# Shaping a minibinder against SdhE

The target is SdhE, an FAD assembly factor from Mannheimia succiniciproducens. Its binding site lies near the start of the chain, where a short loop joins two helices.

Target sequence: MAEYDKLRLEWDCRRGMLELDKIIMPFYLEQFDNLTETQKATFVRLLACTDLQLFSWLFKRARASDTELQQMVDLILEKQGVVINN

Starting minibinder, 71 residues: PPASEKDVEALIYAYHAVVDYYKEYGSGVSLAEANLTFSEIKRLVNKAIEENDGDLLAEAKKKLNDFAALL

Backbone model:
């Protein structure tokens, strides 16, 4: 059901690293419903990545090799008020 | 024993509450210790769901309760 999917999605947004939680959970709560279906699918794929991968990408230590994942990372940083400097 | 859907849901809600409490009031526990504890709890819950293992879920619940007692 849609409500259970929300429970699982919120669980996946809640990362063990609180540094990530402070970025990902607010983005989900504020932006997920406004995403296109393709973007929603990409966001869900991003949540399947490890905390180390997410940390490296969101804190600009590395870029994701998958173009769609990197585009989602860039969007998350944009919406959370972080200036993206490549 | 199985990791029942009801028990999983209850633990997830409890986890959110503890995380939110720590973020607001948890100055007595370091961020490094909190991150390690929360990451391990998430690992146990995810594994319990994947394997339908109620013992892993109980282990996760104990870790969460023990951490909350430090706050």

The binder's first helix runs past target Leu7, Trp11 and Arg14, while its second meets Trp11, the loop from Arg14 to Met17, and Leu18 and Glu19 beyond it. All structures and effects on binding here are computed predictions, not measurements.

## Round 1: I12W

Predicted binding is stronger with I12W. In the binder's first helix, Ile12 touches only target Trp11, whereas tryptophan also reaches Leu7 and Arg8. Its broad ring probably covers this surface better, although binder Tyr13 loses contact with target Leu7. The replacement is kept.

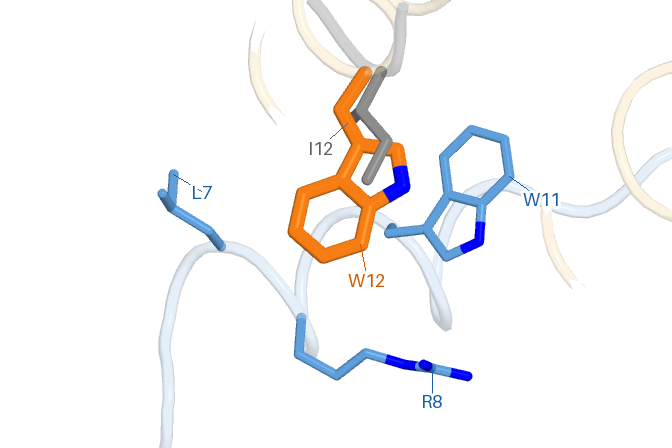
I12W, with the old side chain gray, the new one orange, and target Leu7, Arg8 and Trp11 blue. Here and below, any dashes link polar atoms that lie close in one sampled model; the discussion ignores those that don't recur across predictions.

## Round 2: H16F/L31E

H16F/L31E is expected to hurt slightly. Binder Phe16 gives up histidine's hydrogen bond to target Arg14 but adds contact with Leu7 and Trp11. In the second helix, binder Glu31 forms a salt bridge with target Lys22, yet sits near the like charge of Glu19. The costs may narrowly outweigh the gains, and the pair is set aside.

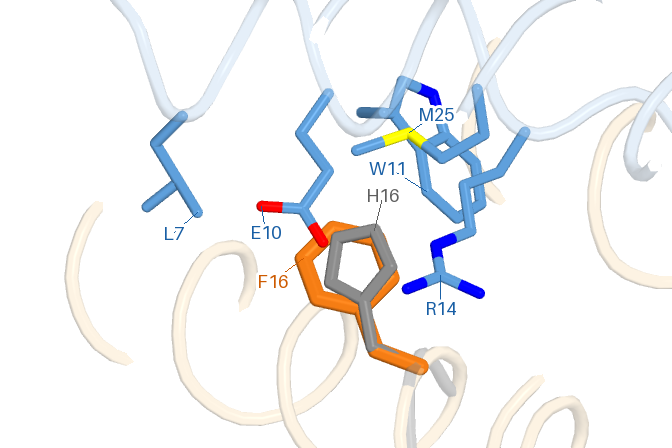
H16F beside target Leu7, Glu10, Trp11 and Arg14.

## Round 3: K23M/A69K

K23M/A69K is computed to be favorable. Binder Lys23 pairs with target Asp21 but lies near the positive Arg14. Neutral methionine removes both interactions and rests against target Leu18 and Lys22, while binder Ser39 gains a hydrogen bond to the backbone of target Gly16. Position 69, in the binder's third helix, makes no lasting contact, so Met23 is the likelier contributor, though it is not tested alone. Both are carried forward.

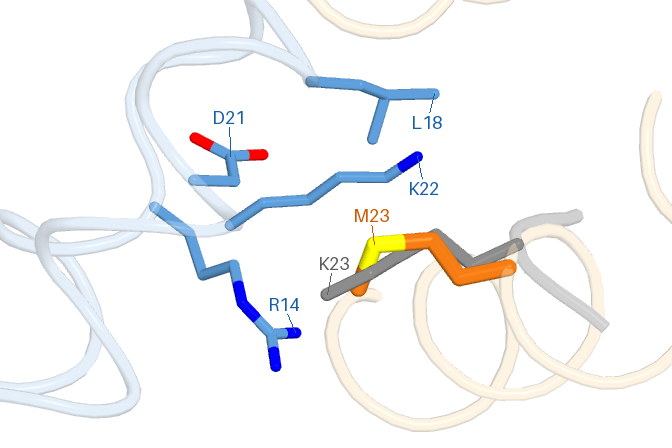
K23M among target Arg14, Leu18, Asp21 and Lys22.

## Round 4: V19R/N35S

With V19R/N35S, predicted binding is far weaker. Binder Arg19 gains a salt bridge to target Asp21 but puts positive charge against Arg14, where valine offers a nonpolar surface. The short binder Ser35 loses asparagine's hydrogen bonds to target Glu19 and the Leu18 backbone. Either change could be responsible, and neither is kept.

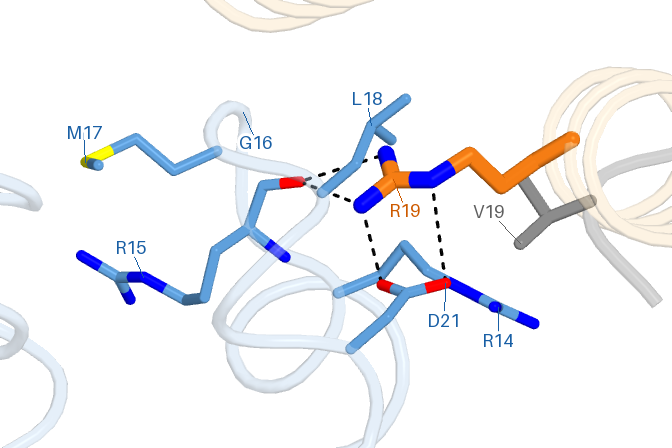
V19R near target Arg14, Arg15, Leu18 and Asp21.

## Round 5: W12F/F38T

W12F/F38T probably weakens predicted binding. The smaller ring of binder Phe12 no longer reaches target Arg8. Binder Thr38 still touches target Leu18, but exchanges phenylalanine's packing on Gly16 for a hydrogen bond to its backbone. Lost aromatic surface is a plausible cost at both positions, and the round 3 design stays.

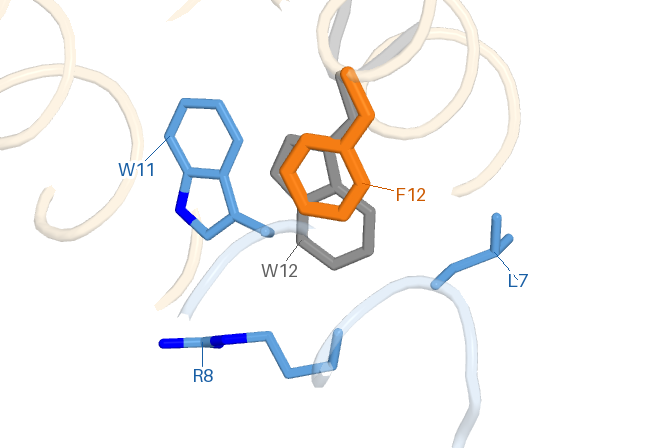
W12F against target Leu7, Arg8 and Trp11.

## Round 6: N35H/S39L

N35H/S39L is computed to be strongly unfavorable. Binder His35 retains the hydrogen bond to the target Leu18 backbone but loses Glu19 and Met17 as partners. Binder Leu39 touches target Gly16 without replacing serine's hydrogen bond. This suggests that the region suits small, well-placed polar groups. Both replacements are dropped.

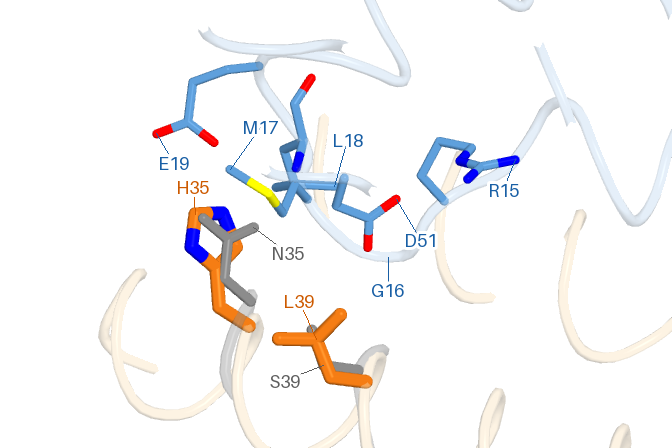
N35H/S39L along target Gly16, Met17, Leu18 and Glu19.

## Round 7: A32E

A32E is expected to hurt greatly. Neither alanine nor glutamate at this position in the binder's second helix makes steady contact with the target. Elsewhere, packing on target Leu7, Glu10 and Lys22 diminishes, but the contacts do not explain so large an effect. Alanine stays.

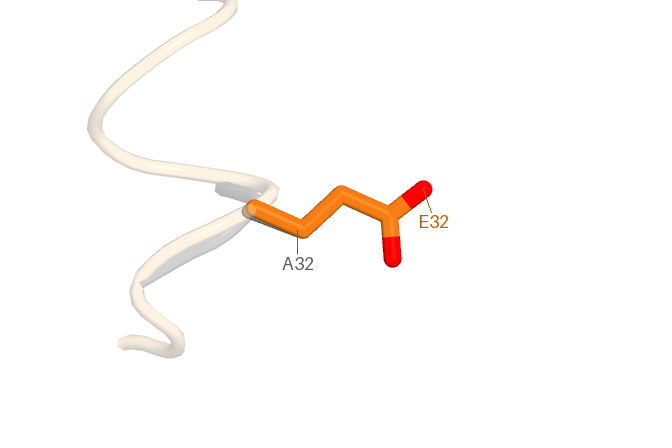
A32E, with no target residue close enough to draw.

## Round 8: W12M/L31E/N35S

Predicted binding is weaker with W12M/L31E/N35S. Binder Met12 misses target Arg8, and binder Ser35 bonds to the target Leu18 backbone but not to Glu19. The new salt bridge from binder Glu31 to target Lys22 apparently does not compensate, and the set is discarded.

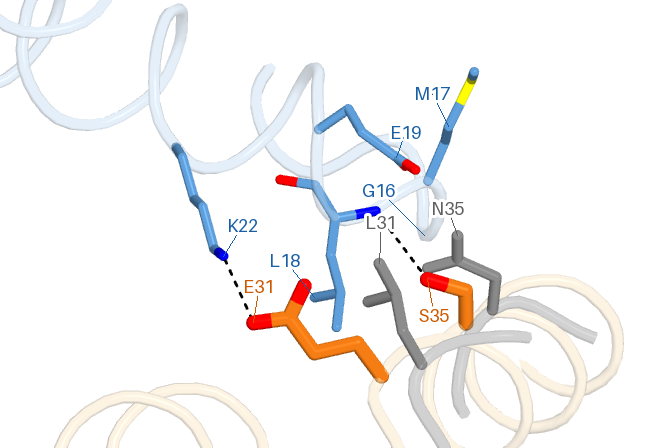
N35S and L31E near target Leu18, Glu19 and Lys22.

## Round 9: W12M/Y15F/L44I

W12M/Y15F/L44I is computed to be unfavorable. Binder Phe15 keeps tyrosine's contact with target Trp11 and adds Arg14, while binder position 44 stays out of the interface. Binder Met12 again falls short of target Arg8, a possible cause that this combination cannot isolate. None is retained.

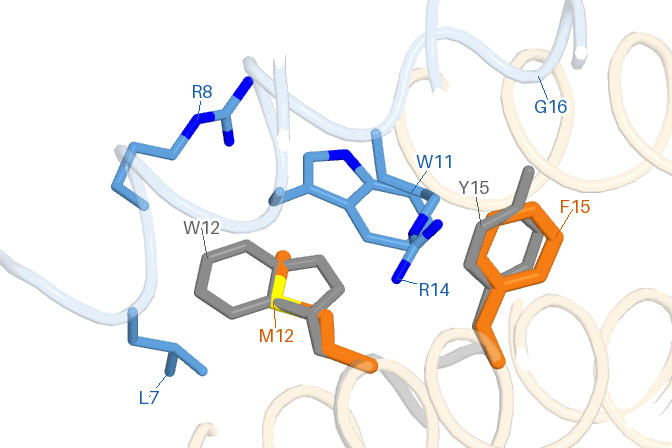
W12M and Y15F beside target Leu7, Arg8, Trp11 and Arg14.

## Round 10: Y15S

Y15S leaves predicted binding about the same. Binder Ser15 still touches target Trp11, and neighboring contacts show both gains and losses. The aromatic ring seems dispensable here, but the best design so far keeps its tyrosine.

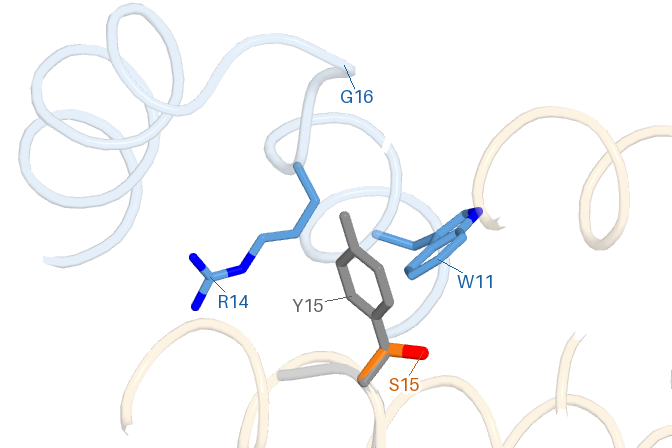
Y15S with target Trp11, Arg14 and Gly16.

## Round 11: K42V

K42V makes predicted binding far weaker. From the second helix, binder Lys42 lies against target Trp11, Arg14 and Arg15 and hydrogen-bonds to the backbone of Trp11 and Arg14. Its amine likely suits the carbonyls exposed where the target helix ends. Valine has neither the reach nor the donor group, and the model no longer places the binder reliably. Lysine stays.

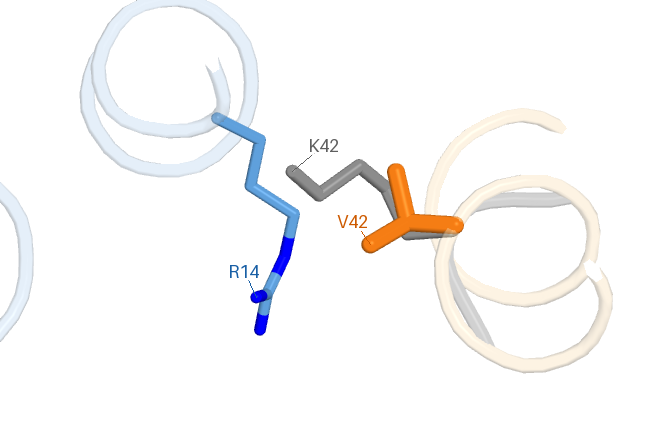
K42V near target Arg14, with the old binder laid onto the new pose.

## Round 12: E9Y/W12E

E9Y/W12E is computed to be roughly neutral. Binder Glu12 loses target Leu7 but still touches Trp11 and forms a salt bridge with Arg8. Binder Tyr9 keeps that position's contact with target Leu7 and adds Arg8. Together they may cover what tryptophan covers alone. The best design so far is unchanged.

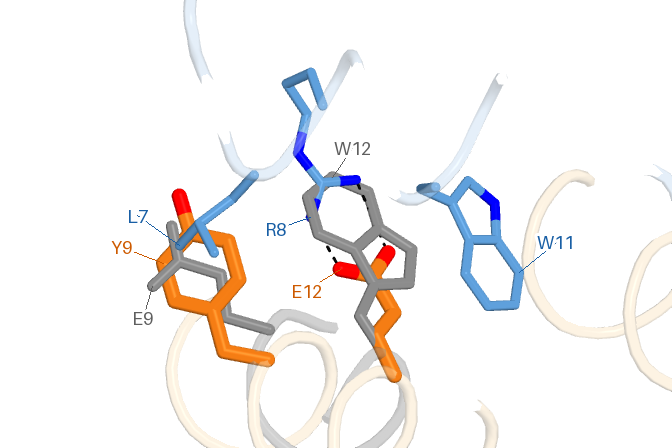
E9Y/W12E facing target Leu7, Arg8 and Trp11.

## Round 13: I49W

I49W is expected to hurt badly. Binder Ile49, in the second helix, only grazes target Arg8, whereas tryptophan settles against it. The contacts leave the result unexplained, but show that added packing need not be favorable. The replacement is dropped.

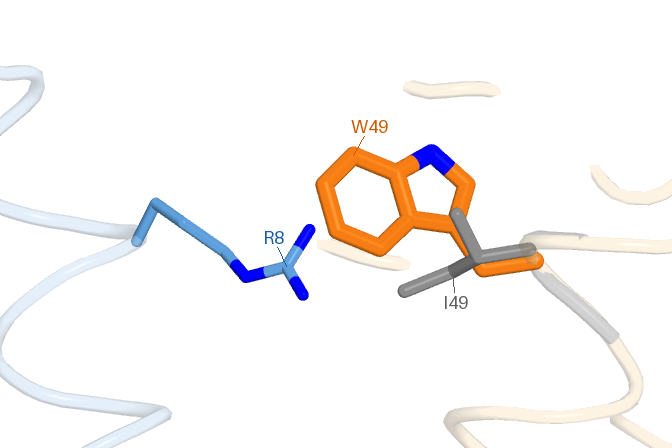
I49W next to target Arg8.

## Round 14: H16F/V19T/L31E

H16F/V19T/L31E is expected to help. Binder Phe16 spreads across target Leu7, Glu10, Trp11 and Arg14, losing histidine's hydrogen bond to Arg14. Binder Thr19, similar in shape to valine, supplies such a bond through its hydroxyl. Binder Glu31 keeps contact with target Leu18 and pairs with Lys22.

The restored hydrogen bond may explain the contrast with round 2, although the binder now also carries K23M/A69K. All three replacements join the best design so far.

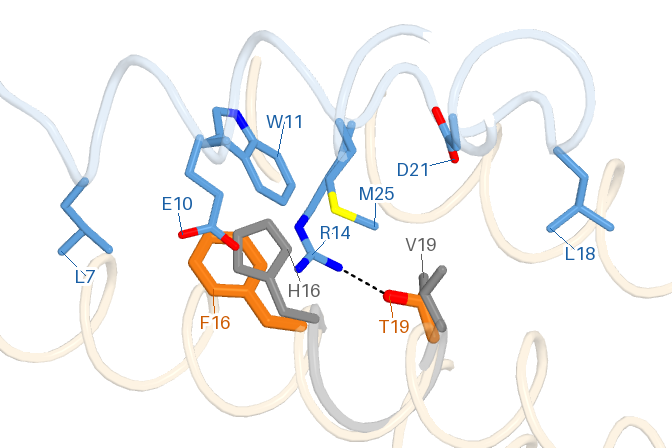
H16F and V19T around target Leu7, Glu10, Trp11 and Arg14.

## Round 15: F16H/T19V

Predicted binding is far weaker after F16H/T19V. This reversal leaves binder Glu31 in place but removes the phenyl ring and hydroxyl that meet target Arg14, and no dependable binding arrangement emerges. Binder Phe16 and Thr19 thus appear important, though their shares cannot be separated. Both stay.

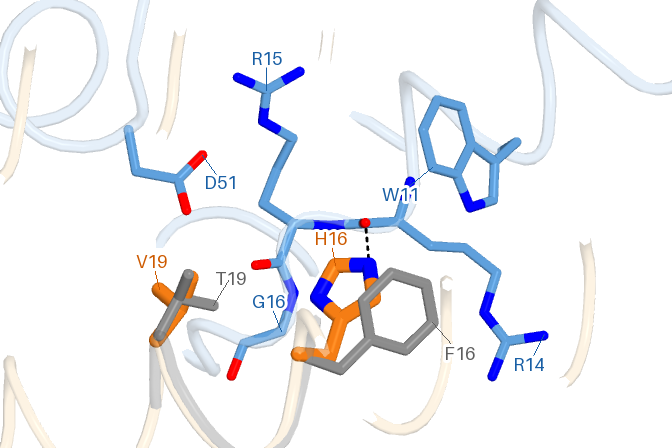
F16H/T19V near target Trp11, Arg14 and Arg15, with the old binder laid onto the new pose.

## Round 16: Y13P/Y15Q

Y13P/Y15Q is computed to be highly unfavorable. Beforehand, binder Tyr13 touches target Leu7, and binder Tyr15 touches target Trp11 and Arg14. Afterward, the binder's placement is uncertain. Proline lacks a backbone amide hydrogen and may disrupt the first helix, though glutamine could also contribute. Neither is kept.

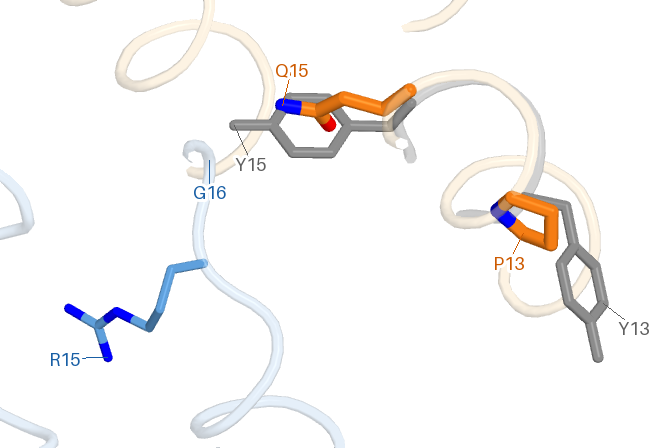
Y13P/Y15Q near target Arg15 and Gly16, with the old binder laid onto the new pose.

## Round 17: W12P

W12P weakens predicted binding. Binder Pro12 still meets target Trp11 but loses Leu7 and Arg8, and may also strain its own helix. Tryptophan stays.

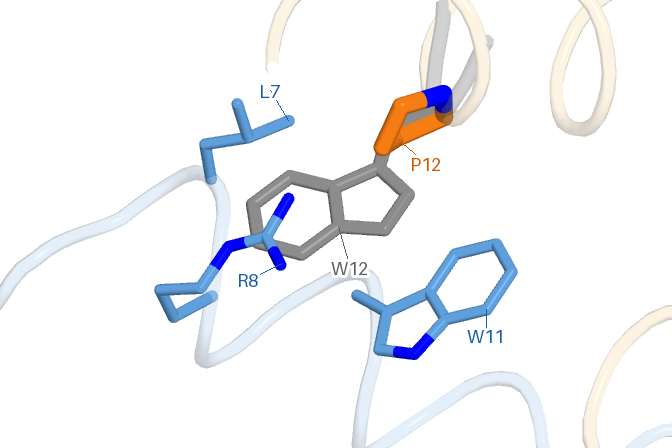
W12P beside target Leu7, Arg8 and Trp11.

## What SdhE wants from a binder

The best design overall comes from round 14 and carries I12W/H16F/V19T/K23M/L31E/A69K. Its interface is modelled with confidence, and its predicted binding is far stronger than the starting design's.

Final sequence: PPASEKDVEALWYAYFAVTDYYMEYGSGVSEAEANLTFSEIKRLVNKAIEENDGDLLAEAKKKLNDFAKLL

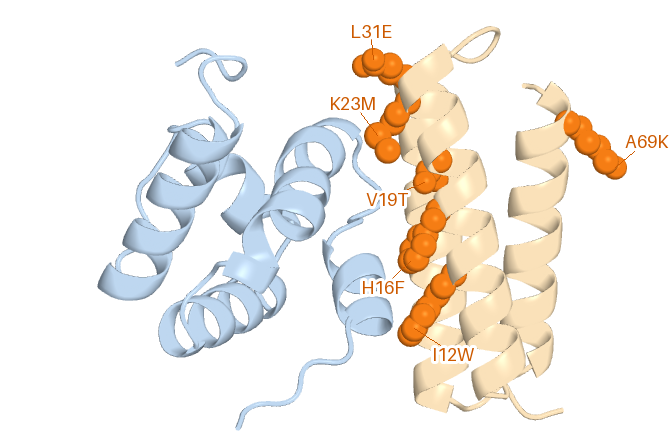
The final complex, with the target pale blue, the binder pale orange, and side chains that differ from the start as orange spheres.

On the binder's first helix, the predictions favor aromatic residues at 12 and 16 covering target Leu7 and Trp11, with position 12 also reaching Arg8. Around target Arg14 they favor a hydroxyl at binder position 19 alongside Phe16, with Asp20 retaining its salt bridge. Nearby, a neutral binder Met23 lies against target Leu18.

On the binder's second helix, they favor Lys42 for bonding to the target backbone, Asn35 for bridging target Leu18 and Glu19, and probably Phe38 over target Gly16 and Leu18. Binder Glu31 can pair with target Lys22, but accompanies a predicted gain only with Phe16 and Thr19.

The predictions argue against exchanging binder Lys42 for a short nonpolar residue, and against glutamate at 32 or tryptophan at 49. Combined replacements also caution against altering binder Asn35 or placing positive charge beside target Arg14, and proline is best kept out of the binder's first helix.